The target is a putative addiction module antidote protein from Pseudomonadota, or possibly one domain of it. The site is largely helical, with exposed hydrophobic side chains flanked by an acidic stretch on one side and basic residues on the other.

Target sequence: MVKISELKRFDMADHLDSEEAIADYLSMILEEDDPEAFIQALGTVARARSMKEIAEKTGLNRESLYKALSGDSSPRYETIAKVVGALGLKIAIVPQTVH

The binder is an antibody Fv, starting from: VH: EVQLVQSGAEVKKPGASVKVSCKASGYTFTDYLMYWVRQAPGQGLEWIGEIDPEVGYTNFNEKFKSRATLTVDTSTSTAYLELSSLRSEDTAVYYCARLDKDDYWGQGTLVTVSS VL: DIQMTQSPSSLSASVGDRVTITCKASQNVFFFLAWFQQKPGKAPKGLIRSATTLESGVPSRFSGSGSGTDFTLTISSLQPEDFATYYCQQQETLPFTFGQGTKVEIK

A model of the two together, with the target as the first chain:
């Protein structure tokens, strides 16, 4: 059986349908050490994919979701994790590389 | 079929306000953002702002934020742009658009501001 | 605001020519770039989304490439209906700014 990641590799014509491309985008923003920029980037992806669908998948009120992802707020980690999960992603902690 | 039909051309004097309508059909109006874009004669495109029709949440280009109001009437599936304190440089064709994996544009509304 | 600079501002070409238009962003917009076509008196029409993805119904002679700050729209064999003005737009950071446009004219 072909894994979902292998099917997505063959069907990566649209970056917004690629979990890998979205993860790369969000991860690059995270390296800027700017939490507000990351929240805005998460909002960019959520709007591009569908704010309606993200609200449904997270169970969050759509108005609250807009406010949380505006970049002017400090949303709880629970909210961030729910949105990341709704995008088909997860957050991982990795050690800093010394090489 | 998706259609965005805009109100007719307007002629205004400086200092007045204008309200342009955009009636949507062929899709669930509250499922998608509505964008507003303008184009001055002989010039390029300028993004004005967006509205989520279900909850009324808006974002604006800061250039317009103090003078522009975006609203919707979900019962008629109609979006509105109101621009106040008009100046001659606001003369432009104003477009509504639904942009996602497929994009749809209104036919444009010419607003002429002249003394 | 992110500045989007297109090159050239205009060009003249013949049917059958390969046409290349570039778009440069003042900061990284990753893949969040769209291309639009506009004919005189008409609303713009989406051609390319996410830097490289053709919109539905757009002929395969159109292609988009690039990422980050440098993007290209290519028309492999220009047709009579392709004489228009082309705009790029970044969609990464509000406000979603457009390039100044590239007018493609018949030679």
């Amino acid at each position: 059986m072909v894994k979902i990641s292998e099917l997505k590799r063959f069907d990566m014509a649209d970056h917004l349908d690629s979990e890998e491309a979205i993860a790369d985008y969000l991860s690059m923003i995270l390296e800027e050490d700017d939490p507000e920029a990351f929240i805005q980037a998460l909002g960019t992806v959520a709007r591009a994919r569908s704010m309606k669908e993200i609200a449904e998948k997270t169970g969050l009120n759509r108005e609250s979701l807009y406010k949380a992802l505006s970049g002017d707020s400090s949303p709880r980690y629970e909210t961030i994790a729910k949105v990341v999960g709704a995008l088909g992603l997860k957050i991982a902690i990795v050690p800093q590389t010394v090489h | 079929e998706v259609q965005l039909v805009q109100s007719g051309a307007e002629v205004k004097k400086p200092g007045a306000s204008v309200k342009v309508s955009c009636k949507a059909s062929g899709y669930t109006f509250t499922d998608y953002l509505m964008y507003w874009v303008r184009q001055a004669p002989g010039q390029g495109l300028e993004w004005i702002g967006e509205i989520d029709p279900e909850v009324g949440y808006t974002n604006f280009n800061e250039k317009f934020k103090s003078r522009a109001t975006l609203t919707v009437d979900t019962s008629t599936s109609t979006a509105y742009l109101e621009l106040s304190s008009l100046r001659s440089e606001d003369t432009a064709v104003y477009y509504c658009a639904r942009l996602d994996k497929d994009d749809y544009w209104g036919q444009g509304t010419l607003v002429t501001v002249s003394s | 605001d992110i500045q989007m600079t297109q090159s050239p501002s205009s060009l003249s070409a013949s049917v059958g020519d390969r046409v290349t238009i570039t778009c440069k962003a003042s900061q990284n917009v990753f893949f969040f770039l769209a291309w639009f076509q506009q004919k005189p008196g008409k609303a713009p029409k989406g051609l390319i989304r996410s830097a490289t993805t053709l919109e539905s119904g757009v002929p395969s002679r159109f292609s988009g490439s690039g990422s980050g700050t440098d993007f290209t729209l290519t028309i492999s064999s220009l047709q009579p209906e392709d004489f228009a003005t082309y705009y790029c737009q970044q969609q990464e950071t509000l406000p979603f700014t457009f390039g100044q446009g590239t007018k493609v004219e018949i030679k």

Numbering runs sequentially along each chain, without an antibody numbering scheme. All structures here are computed, and every gain, loss or tie is an estimate rather than a measurement. Each trial is built on the best design so far, the parent, and compared with it.

We begin with light-chain F32A in CDR-L1, where the phenylalanine rests against target Y25 and T44. Computationally, this weakens binding by a large margin, and the parent stays. The variant cannot be placed reliably on the target, so there are no new contacts to read. The likely problem is that a methyl group leaves empty the space the ring filled.

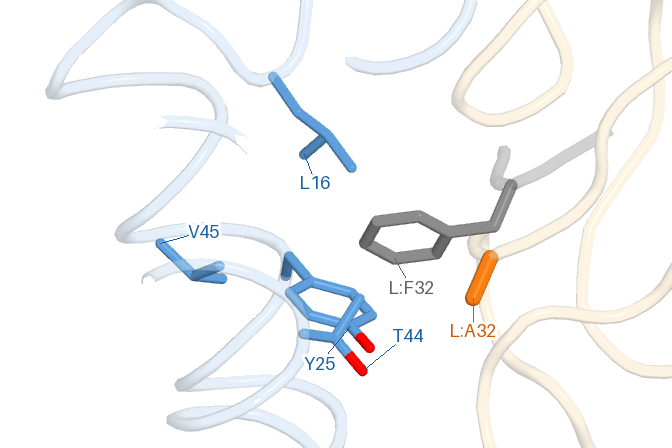
Light-chain F32A beside target L16, Y25, T44 and V45, with the old side chain gray, the new one orange and target residues blue. Throughout, dashed lines are the polar contacts of just the one model drawn; the discussion ignores those that don't recur across predictions.

Next is light-chain F31S/S50E. F31, in CDR-L1, lies against target H15, L16 and A21, while S50, in CDR-L2, hydrogen-bonds to D14 and contacts H15. For predicted binding, the pair is strongly detrimental and is dropped. No dependable complex emerges. Serine gives up hydrophobic surface and glutamate would bring negative charge toward D14; either could be responsible.

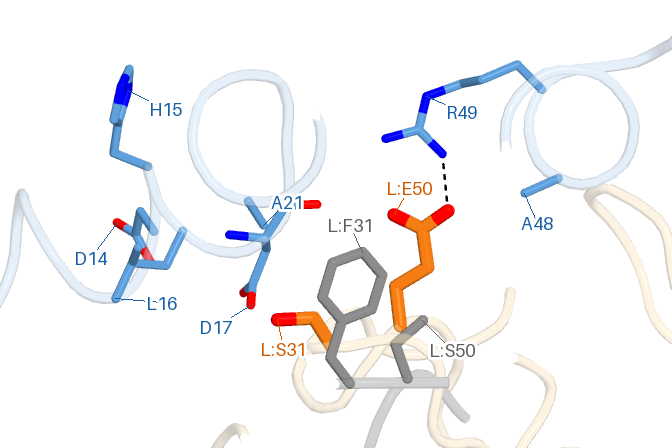
Light-chain F31S/S50E with target D14, H15, L16, D17 and A21.

Heavy-chain D52H replaces a CDR-H2 aspartate that forms a salt bridge with target R62 and both hydrogen-bonds to and leans on Y66. The variant is predicted to be a much weaker binder than the parent and is set aside. Histidine still touches Y66, but the salt bridge and hydrogen bond are gone and the pose shifts. Heavy-chain D31 now pairs with target R62 and heavy-chain K101 with target E53, while the antibody's polar links to D14 and D17 break. The aspartate probably helps fix the orientation of the whole Fv.

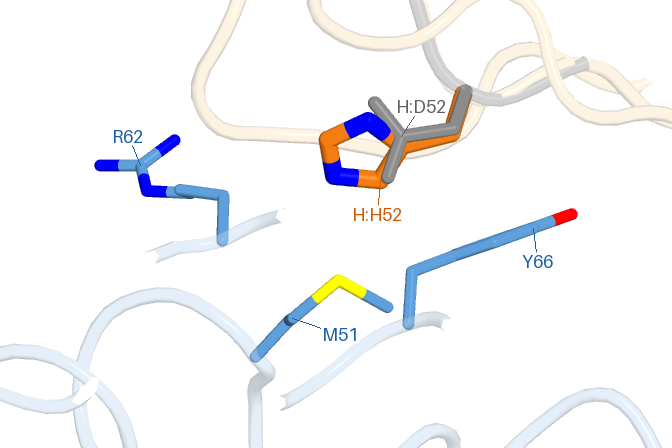
Heavy-chain D52H near target M51, R62 and Y66, with the old binder laid onto the new pose.

Light-chain S50I returns to the serine beside target D14 and H15. The computed verdict is strongly destabilizing for binding, so the parent stands. The modelling settles on no trustworthy arrangement. Isoleucine cannot donate the side-chain hydrogen bond to D14 and, like glutamate, is larger than serine, which suggests a tight spot suited to a small donor.

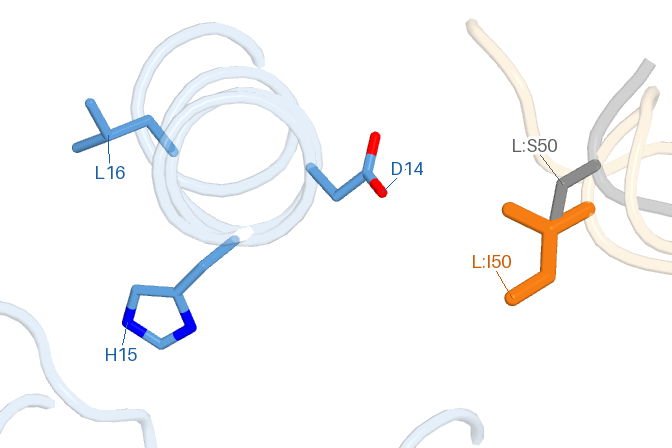
Light-chain S50I with target D14, H15 and L16.

Heavy-chain Y57L comes together with light-chain L94V. The tyrosine, in CDR-H2, sits against target Y66, and the leucine, in CDR-L3, only grazes R47. Our calculations predict much weaker binding, and neither change is kept. Heavy-chain L57 still meets Y66, but light-chain V94 makes no lasting contact. Light-chain F96 picks up target R47, while light-chain S50 and T53 lose their packing with H15 and D14. The Fv may be seated slightly differently, though these contacts do not say which change is to blame.

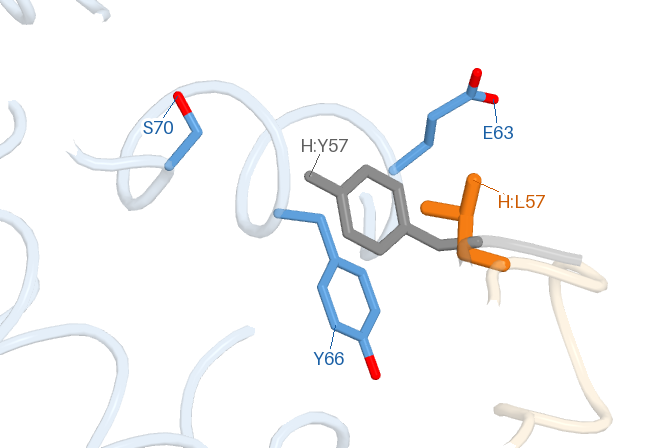
Heavy-chain Y57L with target E63, Y66 and S70.

Heavy-chain E50D/V55L alters two CDR-H2 residues: E50 forms a salt bridge with target R47, and V55 touches Y66. In terms of modelled binding, the combination is highly detrimental and is discarded. Its placement is too uncertain to inspect. The shorter aspartate may fail to reach R47, or leucine may crowd Y66; changes that look conservative still move the atoms that make the contact.

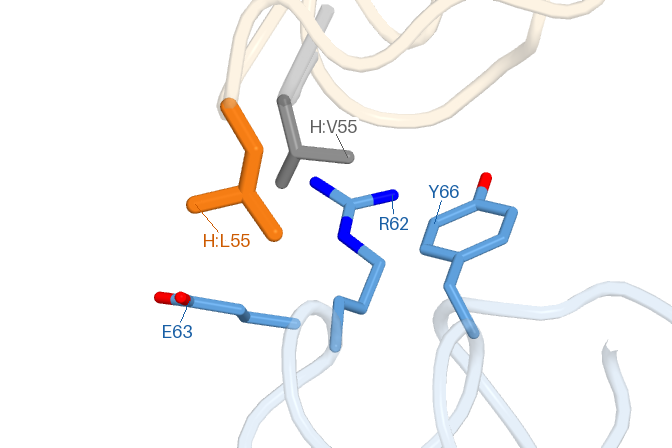
Heavy-chain V55L with target R62, E63 and Y66.

Light-chain F30A/F32R changes two CDR-L1 rings. F30 covers target Y25, M28 and I29, and F32 meets Y25 and T44. Relative to the parent, this is expected to be a far weaker binder, and it goes no further. There is no reliable model of the complex. Presumably, stripping both rings from around Y25 and offering a charge to a largely nonpolar patch costs too much, though F30's own share is unknown.

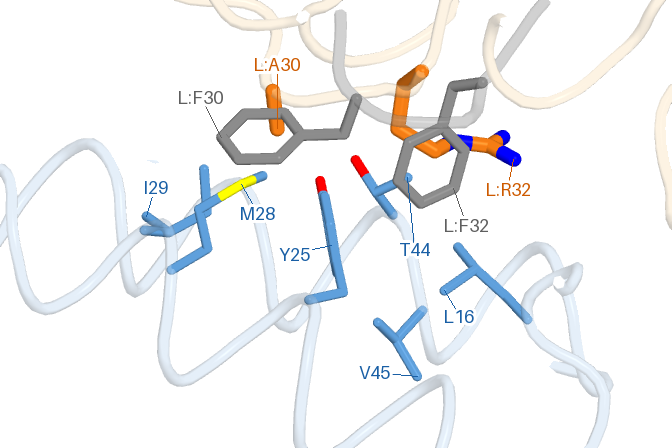
Light-chain F30A/F32R with target L16, Y25, M28, I29 and T44.

Heavy-chain L99Y/D102P changes two CDR-H3 residues, neither of which is in steady contact with the target. The prediction comes out stabilizing for binding, and this design becomes the parent. Heavy-chain Y99 reaches target A48, and light-chain F96 now meets R47, while P102 stays clear of the target. The longer aromatic side chain may fill a gap, and proline may steady the loop or help by removing an acid, but the credit belongs to the pair.

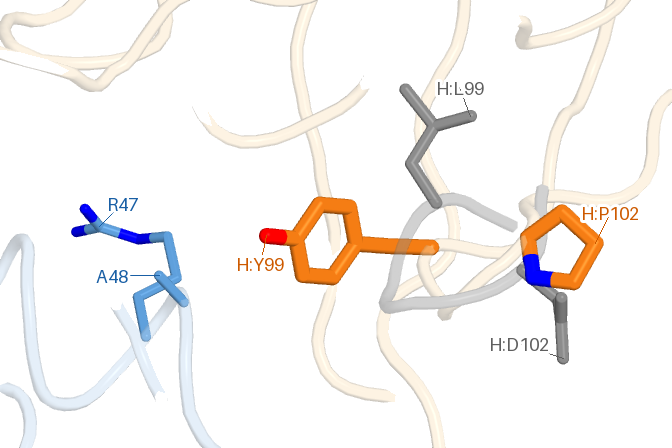
Heavy-chain L99Y/D102P with target R47 and A48.

Heavy-chain K101N removes a CDR-H3 lysine that, in this parent, forms a salt bridge with target D14; in the starting design its partner was D17. The calculation predicts weaker binding, so the lysine stays. Asparagine holds no steady contact, and light-chain R49 also loses its salt bridge to D14, although heavy-chain Y99 gains contact with target R47. A long, positive side chain seems to suit this acidic stretch better than a short, neutral one.

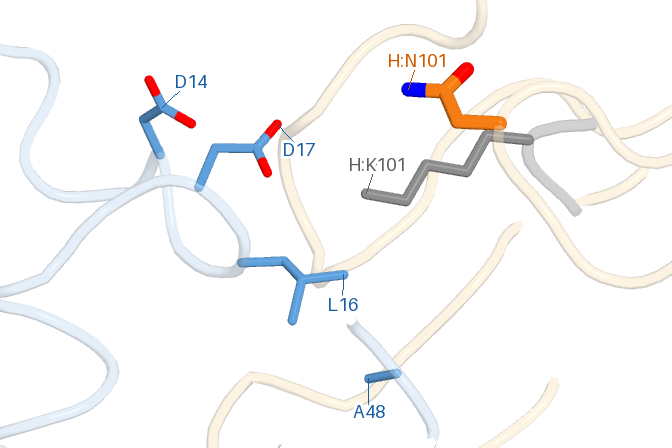
Heavy-chain K101N with target D14, L16, D17 and A48.

Heavy-chain E54D is paired with light-chain Q91E. E54, in CDR-H2, lies along target R62, and Q91, in CDR-L3, just brushes T44. Where predicted binding is concerned, this is strongly detrimental, and the parent is retained. Heavy-chain D54 actually gains a salt bridge with R62 and light-chain E91 still brushes T44, but heavy-chain Y99 loses target A48. The contacts hardly explain so large a fall. A poorly solvated charge at light-chain 91 is one possibility; in any case, a new salt bridge does not guarantee a better design.

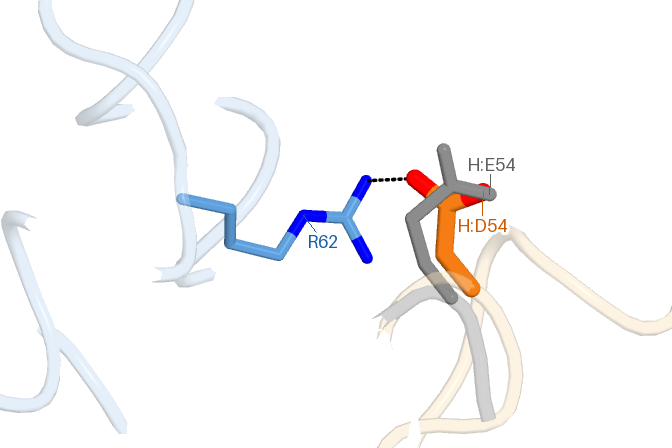
Heavy-chain E54D with target R62.

Heavy-chain Y57V revisits the tyrosine that lies against target Y66. The variant is modelled as about as effective a binder as the parent, which remains in place. Valine keeps the Y66 contact, and heavy-chain Y99 adds one with target R47. An aromatic ring therefore looks unnecessary here. That casts some suspicion on light-chain L94V in the earlier pair, although leucine is not valine and the parent was different.

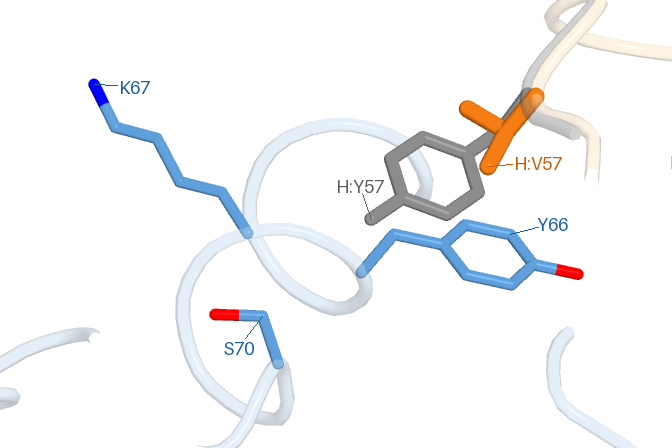
Heavy-chain Y57V with target Y66, K67 and S70.

Light-chain F31Y/F32V changes the ring against target H15, L16 and A21 and its neighbor against Y25 and T44. The computed effect is severely destabilizing for binding, and both phenylalanines stay. The variant finds no well-defined position on the target. Valine probably cannot span the space that F32 fills, and the added hydroxyl at 31 may lack room or a partner, but the two effects cannot be separated.

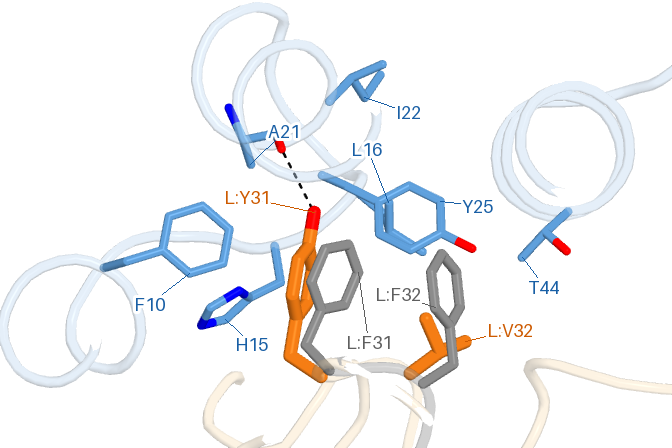
Light-chain F31Y/F32V with target H15, L16, A21, Y25 and T44.

Light-chain T52N alters a CDR-L2 threonine in only glancing contact with target H15. Our modelling leaves binding essentially unchanged, and the change is not carried forward. Asparagine skims A13 and H15 without engaging either. This looks like a rim position, where one small polar residue serves about as well as another.

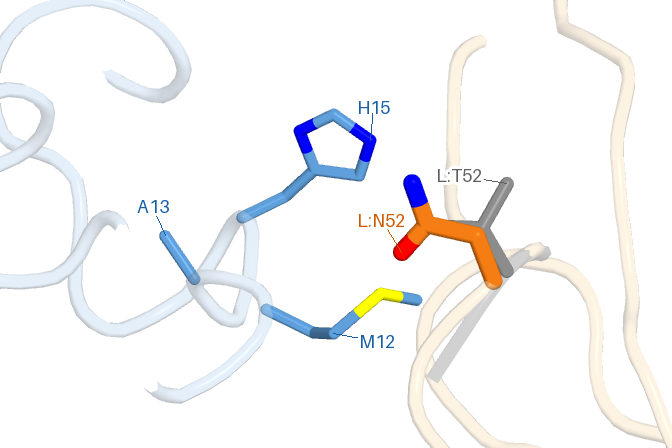
Light-chain T52N with target M12, A13 and H15.

Heavy-chain D100P replaces a CDR-H3 aspartate that has no persistent contact with the target. For predicted binding, the change is beneficial, and it gives us a new parent. Proline settles against target A48, and light-chain F32 gains contact with L16, while light-chain F96 lets go of R47. A compact nonpolar ring plausibly suits the alanine better than a carboxylate does, and it may also hold the loop in a useful shape.

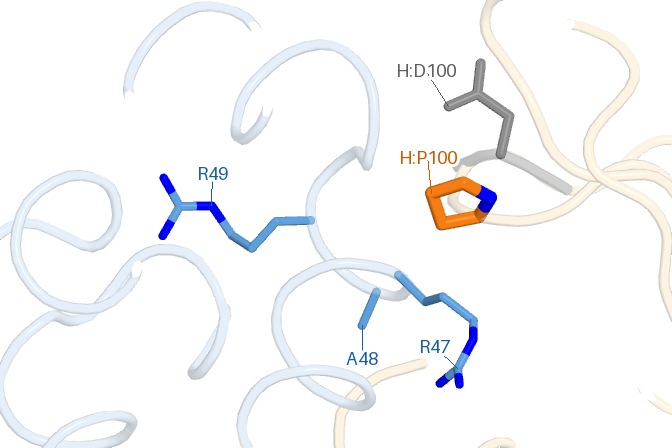
Heavy-chain D100P with target R47, A48 and R49.

In light-chain T53K/F96W, the CDR-L2 threonine starts out against target D14, while the CDR-L3 phenylalanine has no steady contact in this parent. The variant is predicted to be a stronger binder, and both changes are carried forward. Light-chain K53 keeps the D14 contact, forms a salt bridge with D11 and hydrogen-bonds to the backbone of M12. Light-chain W96 only skims R47. Lysine's reach and charge offer the more obvious explanation, but neither change is tested alone.

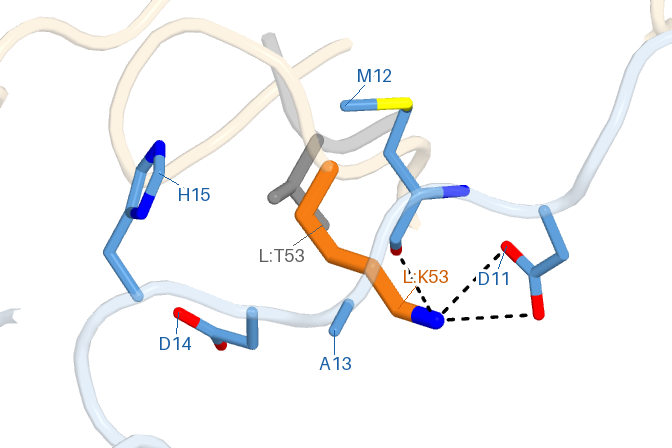
Light-chain T53K with target D11, M12, A13, D14 and H15.

Light-chain F32L/E92D works on both sides of a shared contact with target Y25. F32 now touches L16, Y25 and T44, while E92, in CDR-L3, lies against Y25, hydrogen-bonds to it and makes a backbone hydrogen bond to T44. The predicted result is strongly destabilizing for binding, and the parent is kept. Leucine retains only Y25, and aspartate keeps its hydrogen bonds but loses the packing. Light-chain F31 slips from target H15 and L16 toward Y25, and heavy-chain K101 loses its salt bridge to D17, which light-chain K53 now touches. The smaller side chains seem to let the surrounding interface slide.

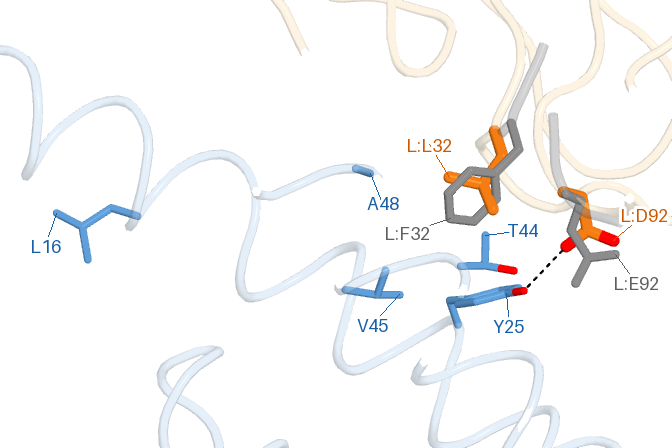
Light-chain F32L/E92D with target L16, Y25, T44, V45 and A48.

Heavy-chain D31Q changes a CDR-H1 aspartate that rests against target K52, with which it formed a salt bridge in the starting design. The computation predicts a large weakening of binding, so the aspartate stays. Glutamine still touches K52, but light-chain F32 loses target L16 and light-chain K53 loses its salt bridge to D11. Negative charge near K52 probably helps even without a steady salt bridge, though the distant losses have no clear explanation.

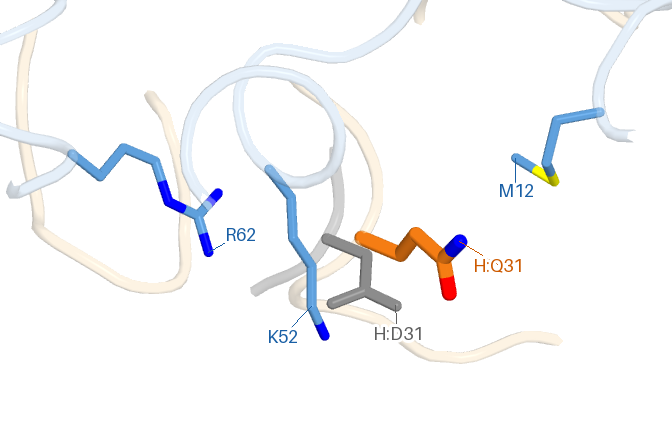
Heavy-chain D31Q with target M12, K52 and R62.

The best design overall carries heavy-chain L99Y/D100P/D102P and light-chain T53K/F96W. It is predicted to bind far better than the starting design, and its interface is modelled with confidence.

Final sequence: VH: EVQLVQSGAEVKKPGASVKVSCKASGYTFTDYLMYWVRQAPGQGLEWIGEIDPEVGYTNFNEKFKSRATLTVDTSTSTAYLELSSLRSEDTAVYYCARYPKPDYWGQGTLVTVSS VL: DIQMTQSPSSLSASVGDRVTITCKASQNVFFFLAWFQQKPGKAPKGLIRSATKLESGVPSRFSGSGSGTDFTLTISSLQPEDFATYYCQQQETLPWTFGQGTKVEIK

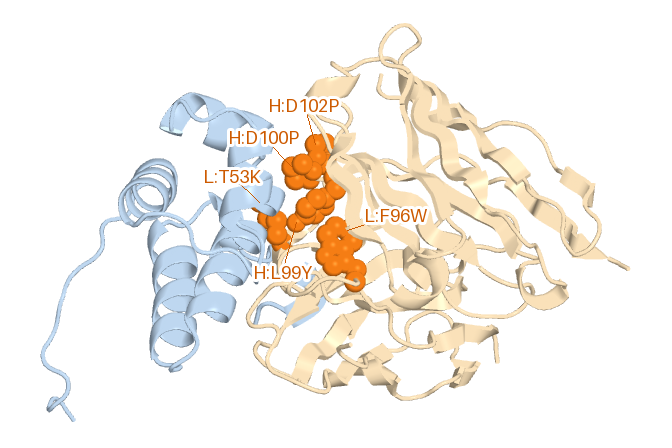
The whole final complex, with the target pale blue, the binder pale orange and side chains that differ from the start as orange spheres.

The predictions favor an aromatic core with matching charges on either side. Light-chain F30, F31 and F32 cover the target surface around L16, A21, Y25, M28 and I29, supported by light-chain E92 at Y25 and T44. The evidence is firmest for F32, since every variant replacing it fares far worse. Around target R47, A48 and S50, the favored arrangement is a ring-rich CDR-H3, with heavy-chain Y99 and P100 making the contacts.

Target D11, D14 and D17 call for long cationic side chains, supplied by heavy-chain K101 and light-chain R49 and K53, plus a small hydrogen-bond donor at light-chain 50. Across the site, target R47, K52 and R62 are best met by acids: heavy-chain E50, D31 and D52, respectively. Heavy-chain 57 tolerates valine and light-chain 52 tolerates asparagine. The predictions argue against shrinking or charging the CDR-L1 rings, enlarging light-chain S50, or neutralizing the charges at heavy-chain 31, 52 and 101.